# Substitutions in a minibinder for ribosomal protein uL18

The target was large ribosomal subunit protein uL18.

Target sequence: MRSSKLRFETRKARVRSKISKVSNRIRLSIFKSGKHIYAQVIDDKQSITIASASTLDKEIRQLKKSSCNVGTATKVGELIGERASLKGVQEVVFDKGGYKYHGVVKALADAARKKINF

Starting binder sequence: SEKRIRVIEELLEAARNIYEIVKDKDKLSKKDTREIDELVEKYMDAIEEDEEVGRALMSIIFNFGSGNKKAFRKGLKNLEELIEDLEEELEELQ

Predicted starting complex, target first:
């Protein structure tokens, strides 16, 4: 049985070898649902997530704020900025996907800009 | 070991329920995103306990939310592989 750990490590290596030929950049990506906003900082070169944050993090859950609003999006932005910065990330490309740049998306981005550039 | 089994069972339940929402689709509806939110909420403790698997699952969910059909299919494949890996680990521990 060599084994689920070995296959998991091999899959991670395979993902890294498929490095996007379009980007050597680090992306701040978001996903917004009706109740929550999720953020991750992705190294496209290595195809790995460097840092993540969401309204479901214990720092925000402990405040019993489970809704996606400007206040909680600001906190998520602060968290992802801090976490990415601690991992040595200085600059990102902001990938808001199909979301409009206002409201909670803007609040998250503005807060993250306190620690990382984009 | 009992804690690890419980964590794997919860992660597997989360992954399987997400798979049932997405398996015959190429994009998420508003209802689908609400259901996924509820599943992530329910299993968040397990997701936090296993940082590596939890991060993989969240990355899969981001693929489903991307609005890109190719990314959606990649998410499905990765979710199937994650489920298989969790099933194998659970079997080894029992």
């Amino acid at each position: 049985m060599r084994s689920s750990k070995l296959r998991f490590e091999t899959r991670k290596a395979r993902v890294r070898s498929k490095i996007s030929k379009v980007s050597n950049r680090i992306r701040l990506s978001i996903f917004k649902s009706g109740k929550h906003i999720y953020a991750q900082v992705i190294d496209d070169k290595q195809s790995i997530t460097i840092a993540s944050a969401s309204t479901l993090d214990k720092e925000i859950r402990q405040l019993k704020k489970s809704s996606c609003n400007v206040g909680t999006a600001t906190k998520v932005g602060e968290l992802i900025g801090e976490r990415a910065s601690l991992k040595g990330v200085q600059e990102v490309v902001f990938d808001k996907g199909g979301y409009k740049y206002h409201g909670v998306v803007k609040a998250l981005a503005d807060a993250a800009r306190k620690k990382i550039n984009f | 070991s009992e804690k690890r089994i419980r964590v794997i069972e919860e992660l597997l339940e989360a992954a399987r329920n997400i798979y049932e929402i997405v398996k015959d689709k190429d994009k998420l509806s508003k209802k689908d995103t609400r259901e996924i939110d509820e599943l992530v909420e329910k299993y968040m403790d397990a997701i936090e306990e296993d940082e590596e698997v939890g991060r993989a699952l969240m990355s899969i969910i981001f693929n489903f939310g991307s609005g890109n059909k190719k990314a959606f299919r990649k998410g499905l494949k990765n979710l199937e592989e994650l489920i298989e890996d969790l099933e194998e680990e659970l079997e080894e521990l029992q």

All structures and effects on binding came from a structure prediction model and are presumably reasonable estimates, but none was measured.

## Round 1: E81->T

E81->T left the binder about as likely to bind, by the model. Neither side chain at this helix 4 position kept a steady contact with the target. The starting design remained the parent, the best design so far and the basis for the next substitution.

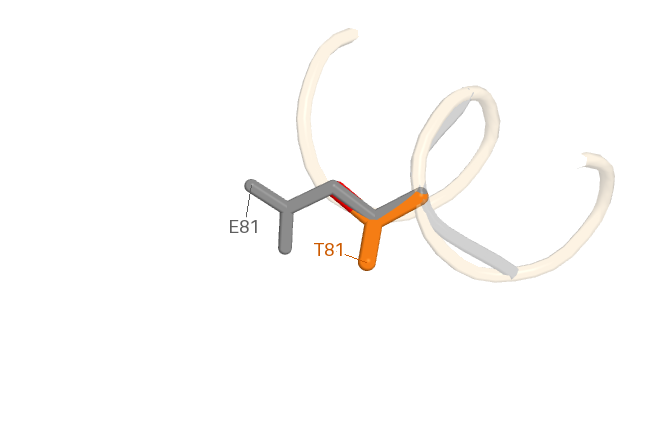
E81->T, with the old binder laid onto the new pose, the old side chain gray and the new one orange; target residues, blue in close-ups, are too distant to be drawn. These views use one predicted model apiece and draw its polar contacts as dashes; the description keeps to bonds found in a majority of the models.

## Round 2: E89->A

E89->A made no real difference to predicted binding and was not kept. The glutamate, also on helix 4, had no lasting partner, and alanine only grazed target S4.

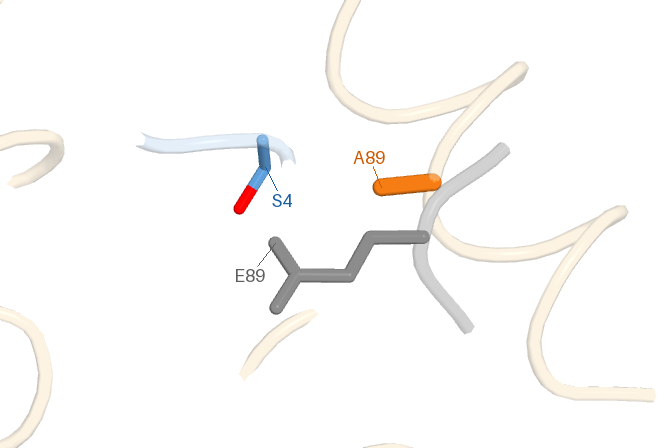
E89->A beside target S4.

## Round 3: E41->L

With E41->L, the model judged the binder less likely to bind. On helix 2 of the parent, E41 formed a salt bridge with target K35 and a hydrogen bond with target H36. Leucine can make neither, which probably explained the decline, although the variant could not be placed reliably. It was dropped.

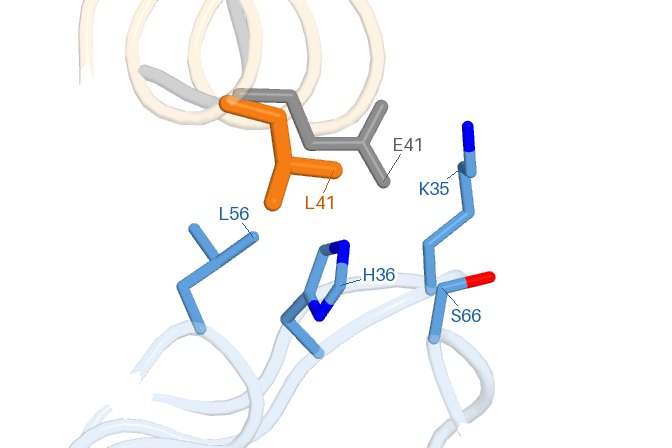
E41->L laid onto the parent's pose, with target K35, H36, L56 and S66.

## Round 4: T33->N

T33->N lowered the modelled likelihood of binding and was set aside. The threonine, on helix 2, had rested against target F31. The more polar asparagine may have suited that aromatic ring poorly, but there was no dependable pose to show this.

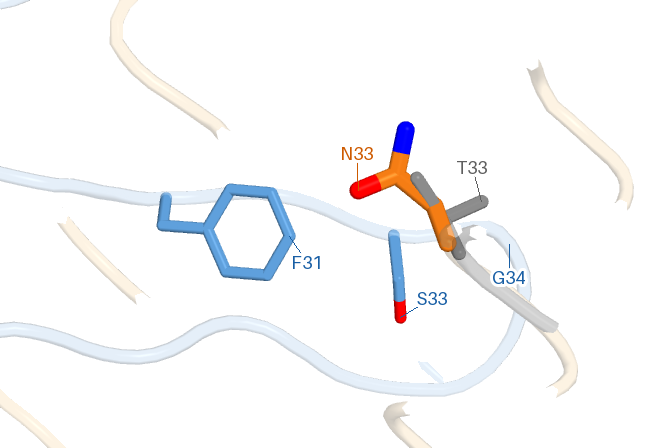
T33->N laid onto the parent's pose, near target F31, S33 and G34.

## Round 5: M44->F

The model rated M44->F about level with the parent, which stayed in place. The helix 2 methionine lay against target L56 and R61, whereas phenylalanine touched only L56. The pose shifted, and binder T33 gained contact with target S33, so the ring seemed to be accommodated without benefit.

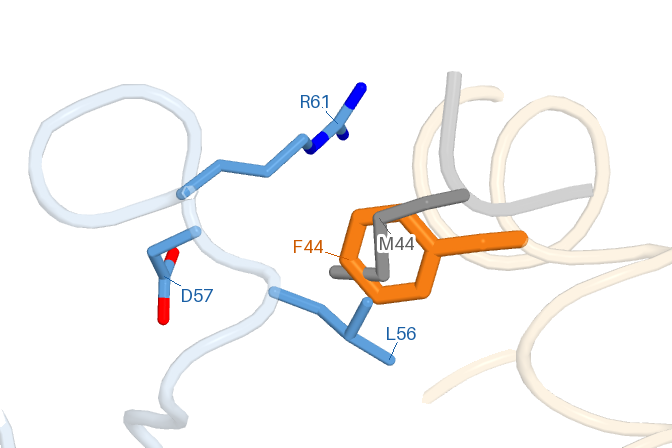
M44->F with target L56, D57 and R61.

## Round 6: T33->F

After T33->F, predicted binding was essentially unchanged. Phenylalanine sat against target F31, as threonine had. Binder D37, E41 and E48 added contacts with target K35, S66 and R61, respectively, to no net advantage, and the substitution was not retained. Taken with round 4, this suggested that some nonpolar surface mattered more here than size.

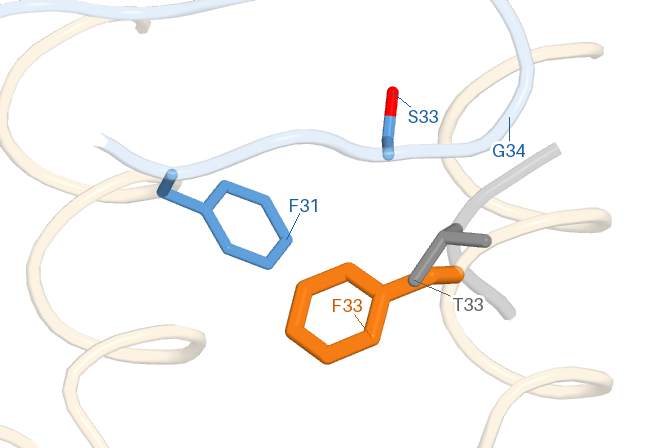
T33->F with target F31, S33 and G34.

## Round 7: E41->F

E41->F made binding less likely, by the model, and was rejected. No trustworthy pose emerged. Like leucine, phenylalanine lacked the carboxylate that had engaged target K35 and H36, and a larger hydrophobic surface apparently did not compensate.

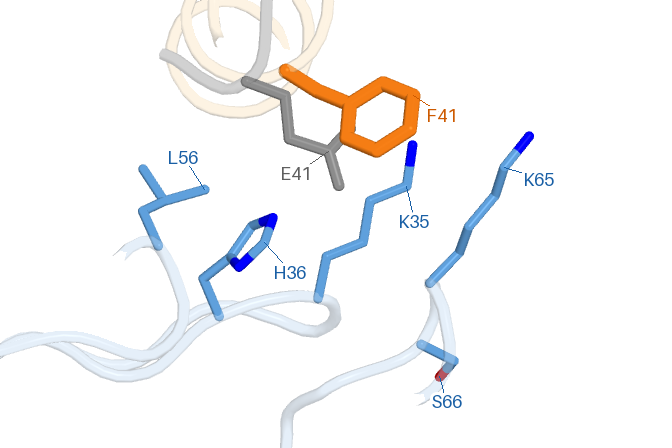
E41->F among target K35, H36, L56, K65 and S66.

## Round 8: V40->A

V40->A came out about even with the parent in the prediction and was not adopted. The helix 2 valine had leaned on target L56, while alanine only brushed target L56 and Y38. Binder T33 also lost its contact with target F31. Neither packing interaction appeared essential in this parent.

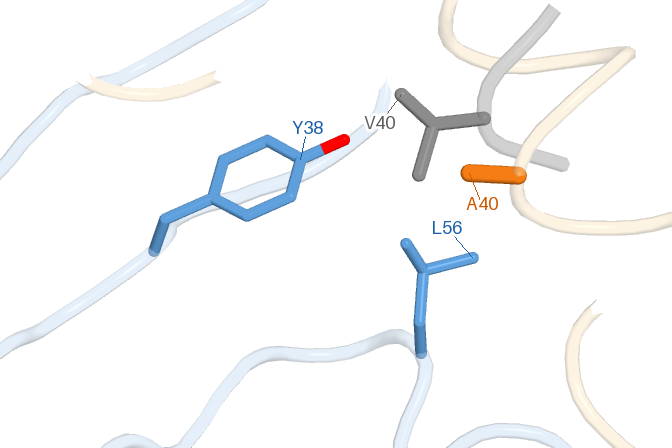
V40->A facing target Y38 and L56.

## Round 9: E92->V

The model found binding about equally likely with E92->V, so the parent stood. Neither residue at this position near the end of helix 4 held a stable target contact. Binder T33 again came away from target F31 without evident cost.

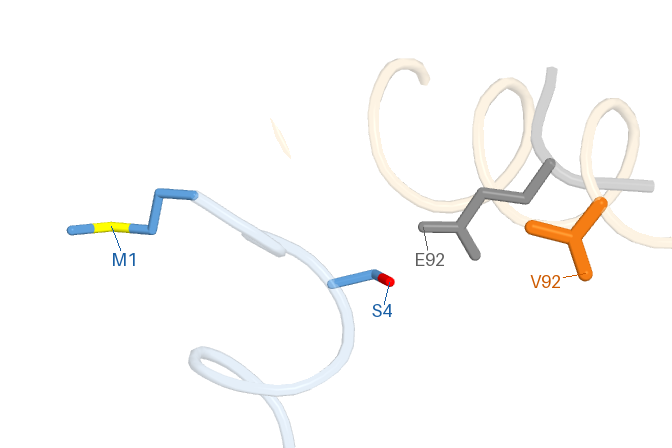
E92->V with target M1 and S4.

## Round 10: S59->N

S59->N made the binder far more likely to bind, by the model, and the variant became the parent. Serine on helix 3 had only skimmed target Q40 and T49. The longer asparagine, whose amide can both donate and accept hydrogen bonds, bonded to target Q40 and S52.

The pose shifted as well. Binder R55 gained a salt bridge with target D57, though it also approached the like-charged target R83, and binder D37 settled against target K35. Binder T33 left target F31, and binder E41 lost its salt bridge with target K35. The gain plausibly reflected both the new hydrogen bonds and this reseating.

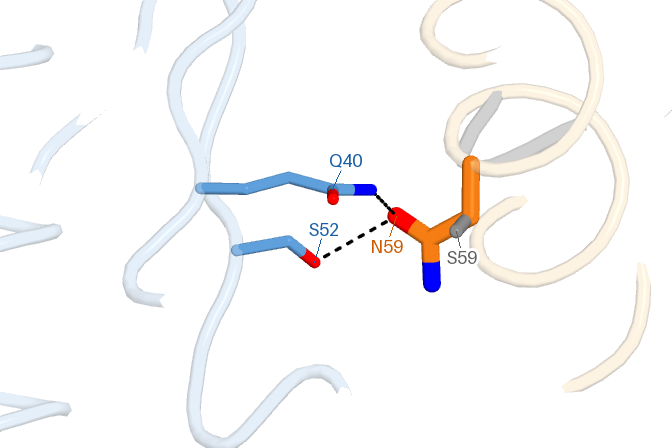
S59->N with target Q40 and S52, the old binder laid onto the new pose.

## Round 11: E41->K

Binding became far less likely in the model with E41->K, which was discarded. Even without its salt bridge, E41 had lain against target K35 and hydrogen-bonded to target H36. Lysine would bring a positive charge beside target K35, though the variant's pose was too uncertain to confirm repulsion. The leucine, phenylalanine and lysine results all pointed to a preference for the carboxylate.

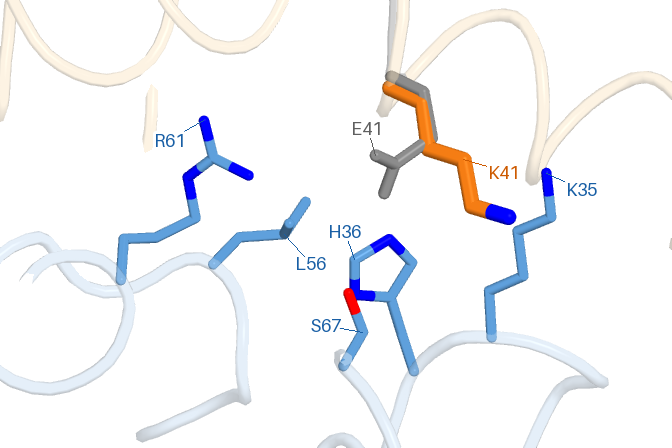
E41->K laid onto the parent's pose, with target K35, H36, L56, R61 and S67.

## Round 12: D37->E

D37->E sharply reduced the predicted likelihood of binding and was not kept. From helix 2, the aspartate hydrogen-bonded to target S33 and to the backbone of target G34 and K35, all in one loop. Glutamate preserved the charge but yielded no reliable pose. Its extra methylene probably put the carboxylate out of register with that backbone.

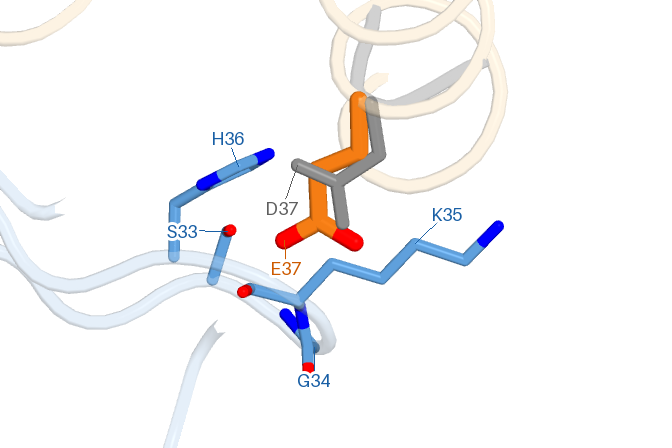
D37->E laid onto the parent's pose, beside target S33, G34, K35 and H36.

## Round 13: D37->V

By the model, D37->V was far less likely to bind than the parent, and it was dropped. Valine's side chain could offer none of the aspartate's hydrogen bonds to the target loop, and the complex was not placed with confidence. Together, the two substitutions implied a need for both aspartate's polarity and its short reach.

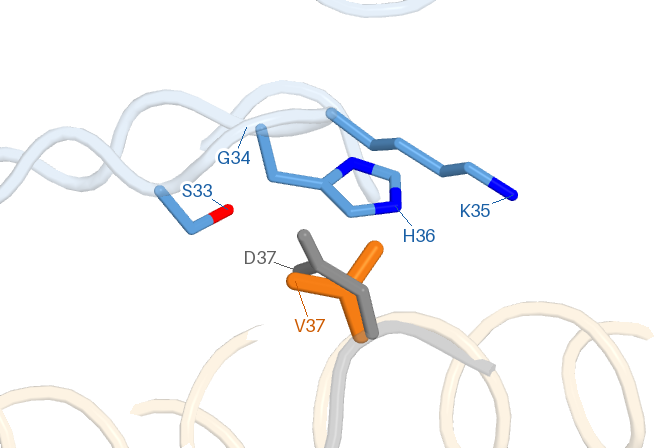
D37->V laid onto the parent's pose, near target S33, G34, K35 and H36.

## Round 14: R55->Y

R55->Y left the binder much less likely to bind in the prediction, so arginine stayed. On helix 3, R55 had hydrogen-bonded to the side chain and backbone of target S52 and paired with target D57. Tyrosine merely rested on target S52, the pose moved, and binder F62 lost touch with target I42. Any relief from removing a positive charge near target R83 seemed to be outweighed by these losses.

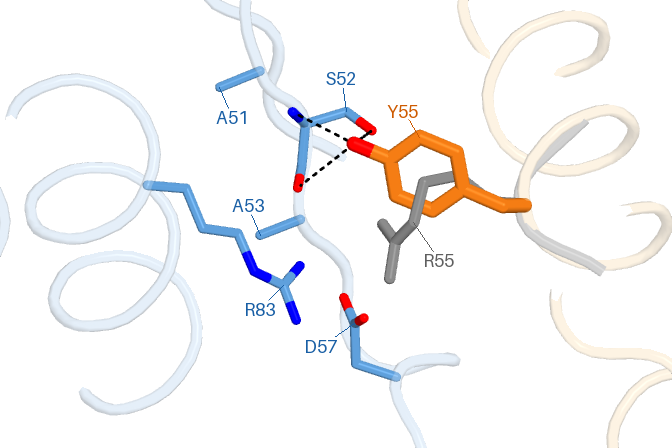
R55->Y with target A51, S52, A53, D57 and R83.

## Round 15: R55->F

The modelled chance of binding fell steeply with R55->F, which was rejected. Phenylalanine lay against target T49 and S52 but could not replace arginine's polar bonds. In the shifted pose, binder E41 and N59 lost their hydrogen bonds to target H36 and S52, respectively, and binder E48 neared the like-charged target D57. New contacts, including a hydrogen bond from binder D37 to target Y38, did not make up the difference. Both aromatic variants gave up the bonds to target D57 and S52, a likely common cause.

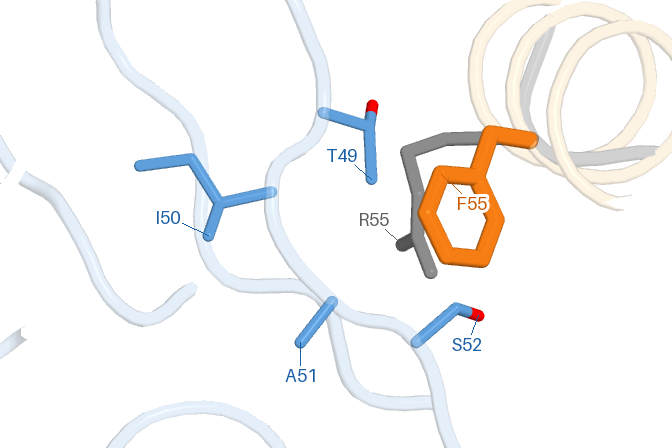
R55->F with target T49, I50, A51 and S52, the old binder laid onto the new pose.

## Round 16: F62->H

With F62->H, the model rated binding far more likely, and the substitution joined S59->N in the parent. The helix 3 phenylalanine had covered target strand residues S29, I30, F31, Y38, Q40 and I42. Histidine covered nearly the same patch, with A39 in place of I42, and added hydrogen bonds to target S29 and Q40.

Binder N63 also gained a hydrogen bond to target Q40, while binder N59 traded its side-chain bond to that residue for packing. The patch mixed aromatic and polar groups, which probably favored a flat ring that could also hydrogen-bond.

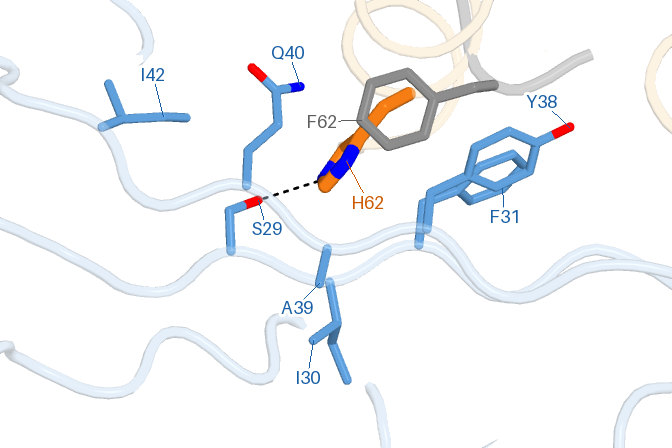
F62->H against target S29, I30, F31, Y38, A39, Q40 and I42.

## Round 17: M58->G

M58->G made binding more likely, by the model, and was carried forward. Methionine on helix 3 had pressed against target Y38 and L56, which glycine scarcely reached. However, binder V40, I47 and E48 gained packing against target H36, L56 and R61, respectively, while binder R55 lost its hydrogen bonds to target S52. Removing the side chain may have let helix 2 sit closer, outweighing glycine's usual cost to helix stability.

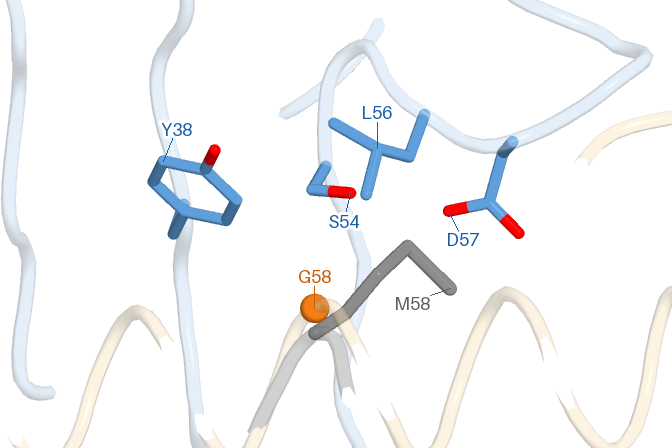
M58->G with target Y38, S54, L56 and D57.

## Round 18: H62->I

H62->I was predicted to be far less likely to bind, and histidine was retained. Isoleucine still touched target I30, F31, Y38, A39 and Q40, but the hydrogen bonds to target S29 and Q40 disappeared. Binder N63 lost its bond to target Q40, and binder N59 exchanged its backbone bond and packing there for a side-chain bond. Binder I61 gained contact with target F31, yet nonpolar packing seemed a poor substitute for the network around histidine.

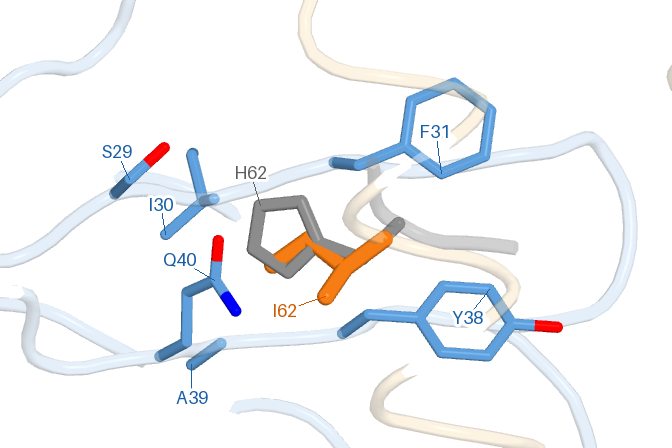
H62->I against target S29, I30, F31, Y38, A39 and Q40.

## The design with M58->G/S59->N/F62->H

The best design overall carried M58->G/S59->N/F62->H. By the model, it was far more likely to bind than the start, and its interface was predicted with confidence.

Final binder sequence: SEKRIRVIEELLEAARNIYEIVKDKDKLSKKDTREIDELVEKYMDAIEEDEEVGRALGNIIHNFGSGNKKAFRKGLKNLEELIEDLEEELEELQ

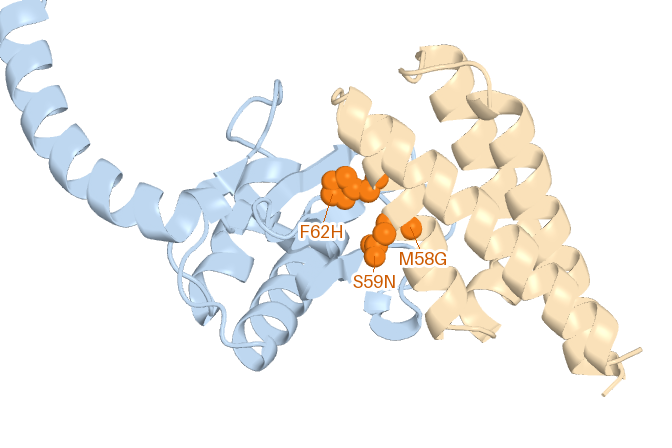
The whole final complex, with the target pale blue, the binder pale orange and the side chains that differ from the start as orange spheres.

## What the predictions favored against uL18

On binder helix 3, the predictions favored polar side chains matched to specific partners: histidine at 62 to cover the target strands and bond to target S29 and Q40, asparagine at 59 for target S52 and Q40, and arginine at 55 for target D57. Glycine did better than methionine at 58, suggesting little room for bulk opposite target Y38 and L56.

On helix 2, they favored two acids facing the target loop from S33 to H36: the short aspartate at 37 and glutamate at 41. The substitutions tried at binder positions 40 and 44, and at 81, 89 and 92 on helix 4, made little difference in the starting design.

The choices to avoid in the binder, by the model, were asparagine at 33, a longer or nonpolar residue at 37, hydrophobic or positive residues at 41, aromatics at 55 and a purely nonpolar side chain at 62.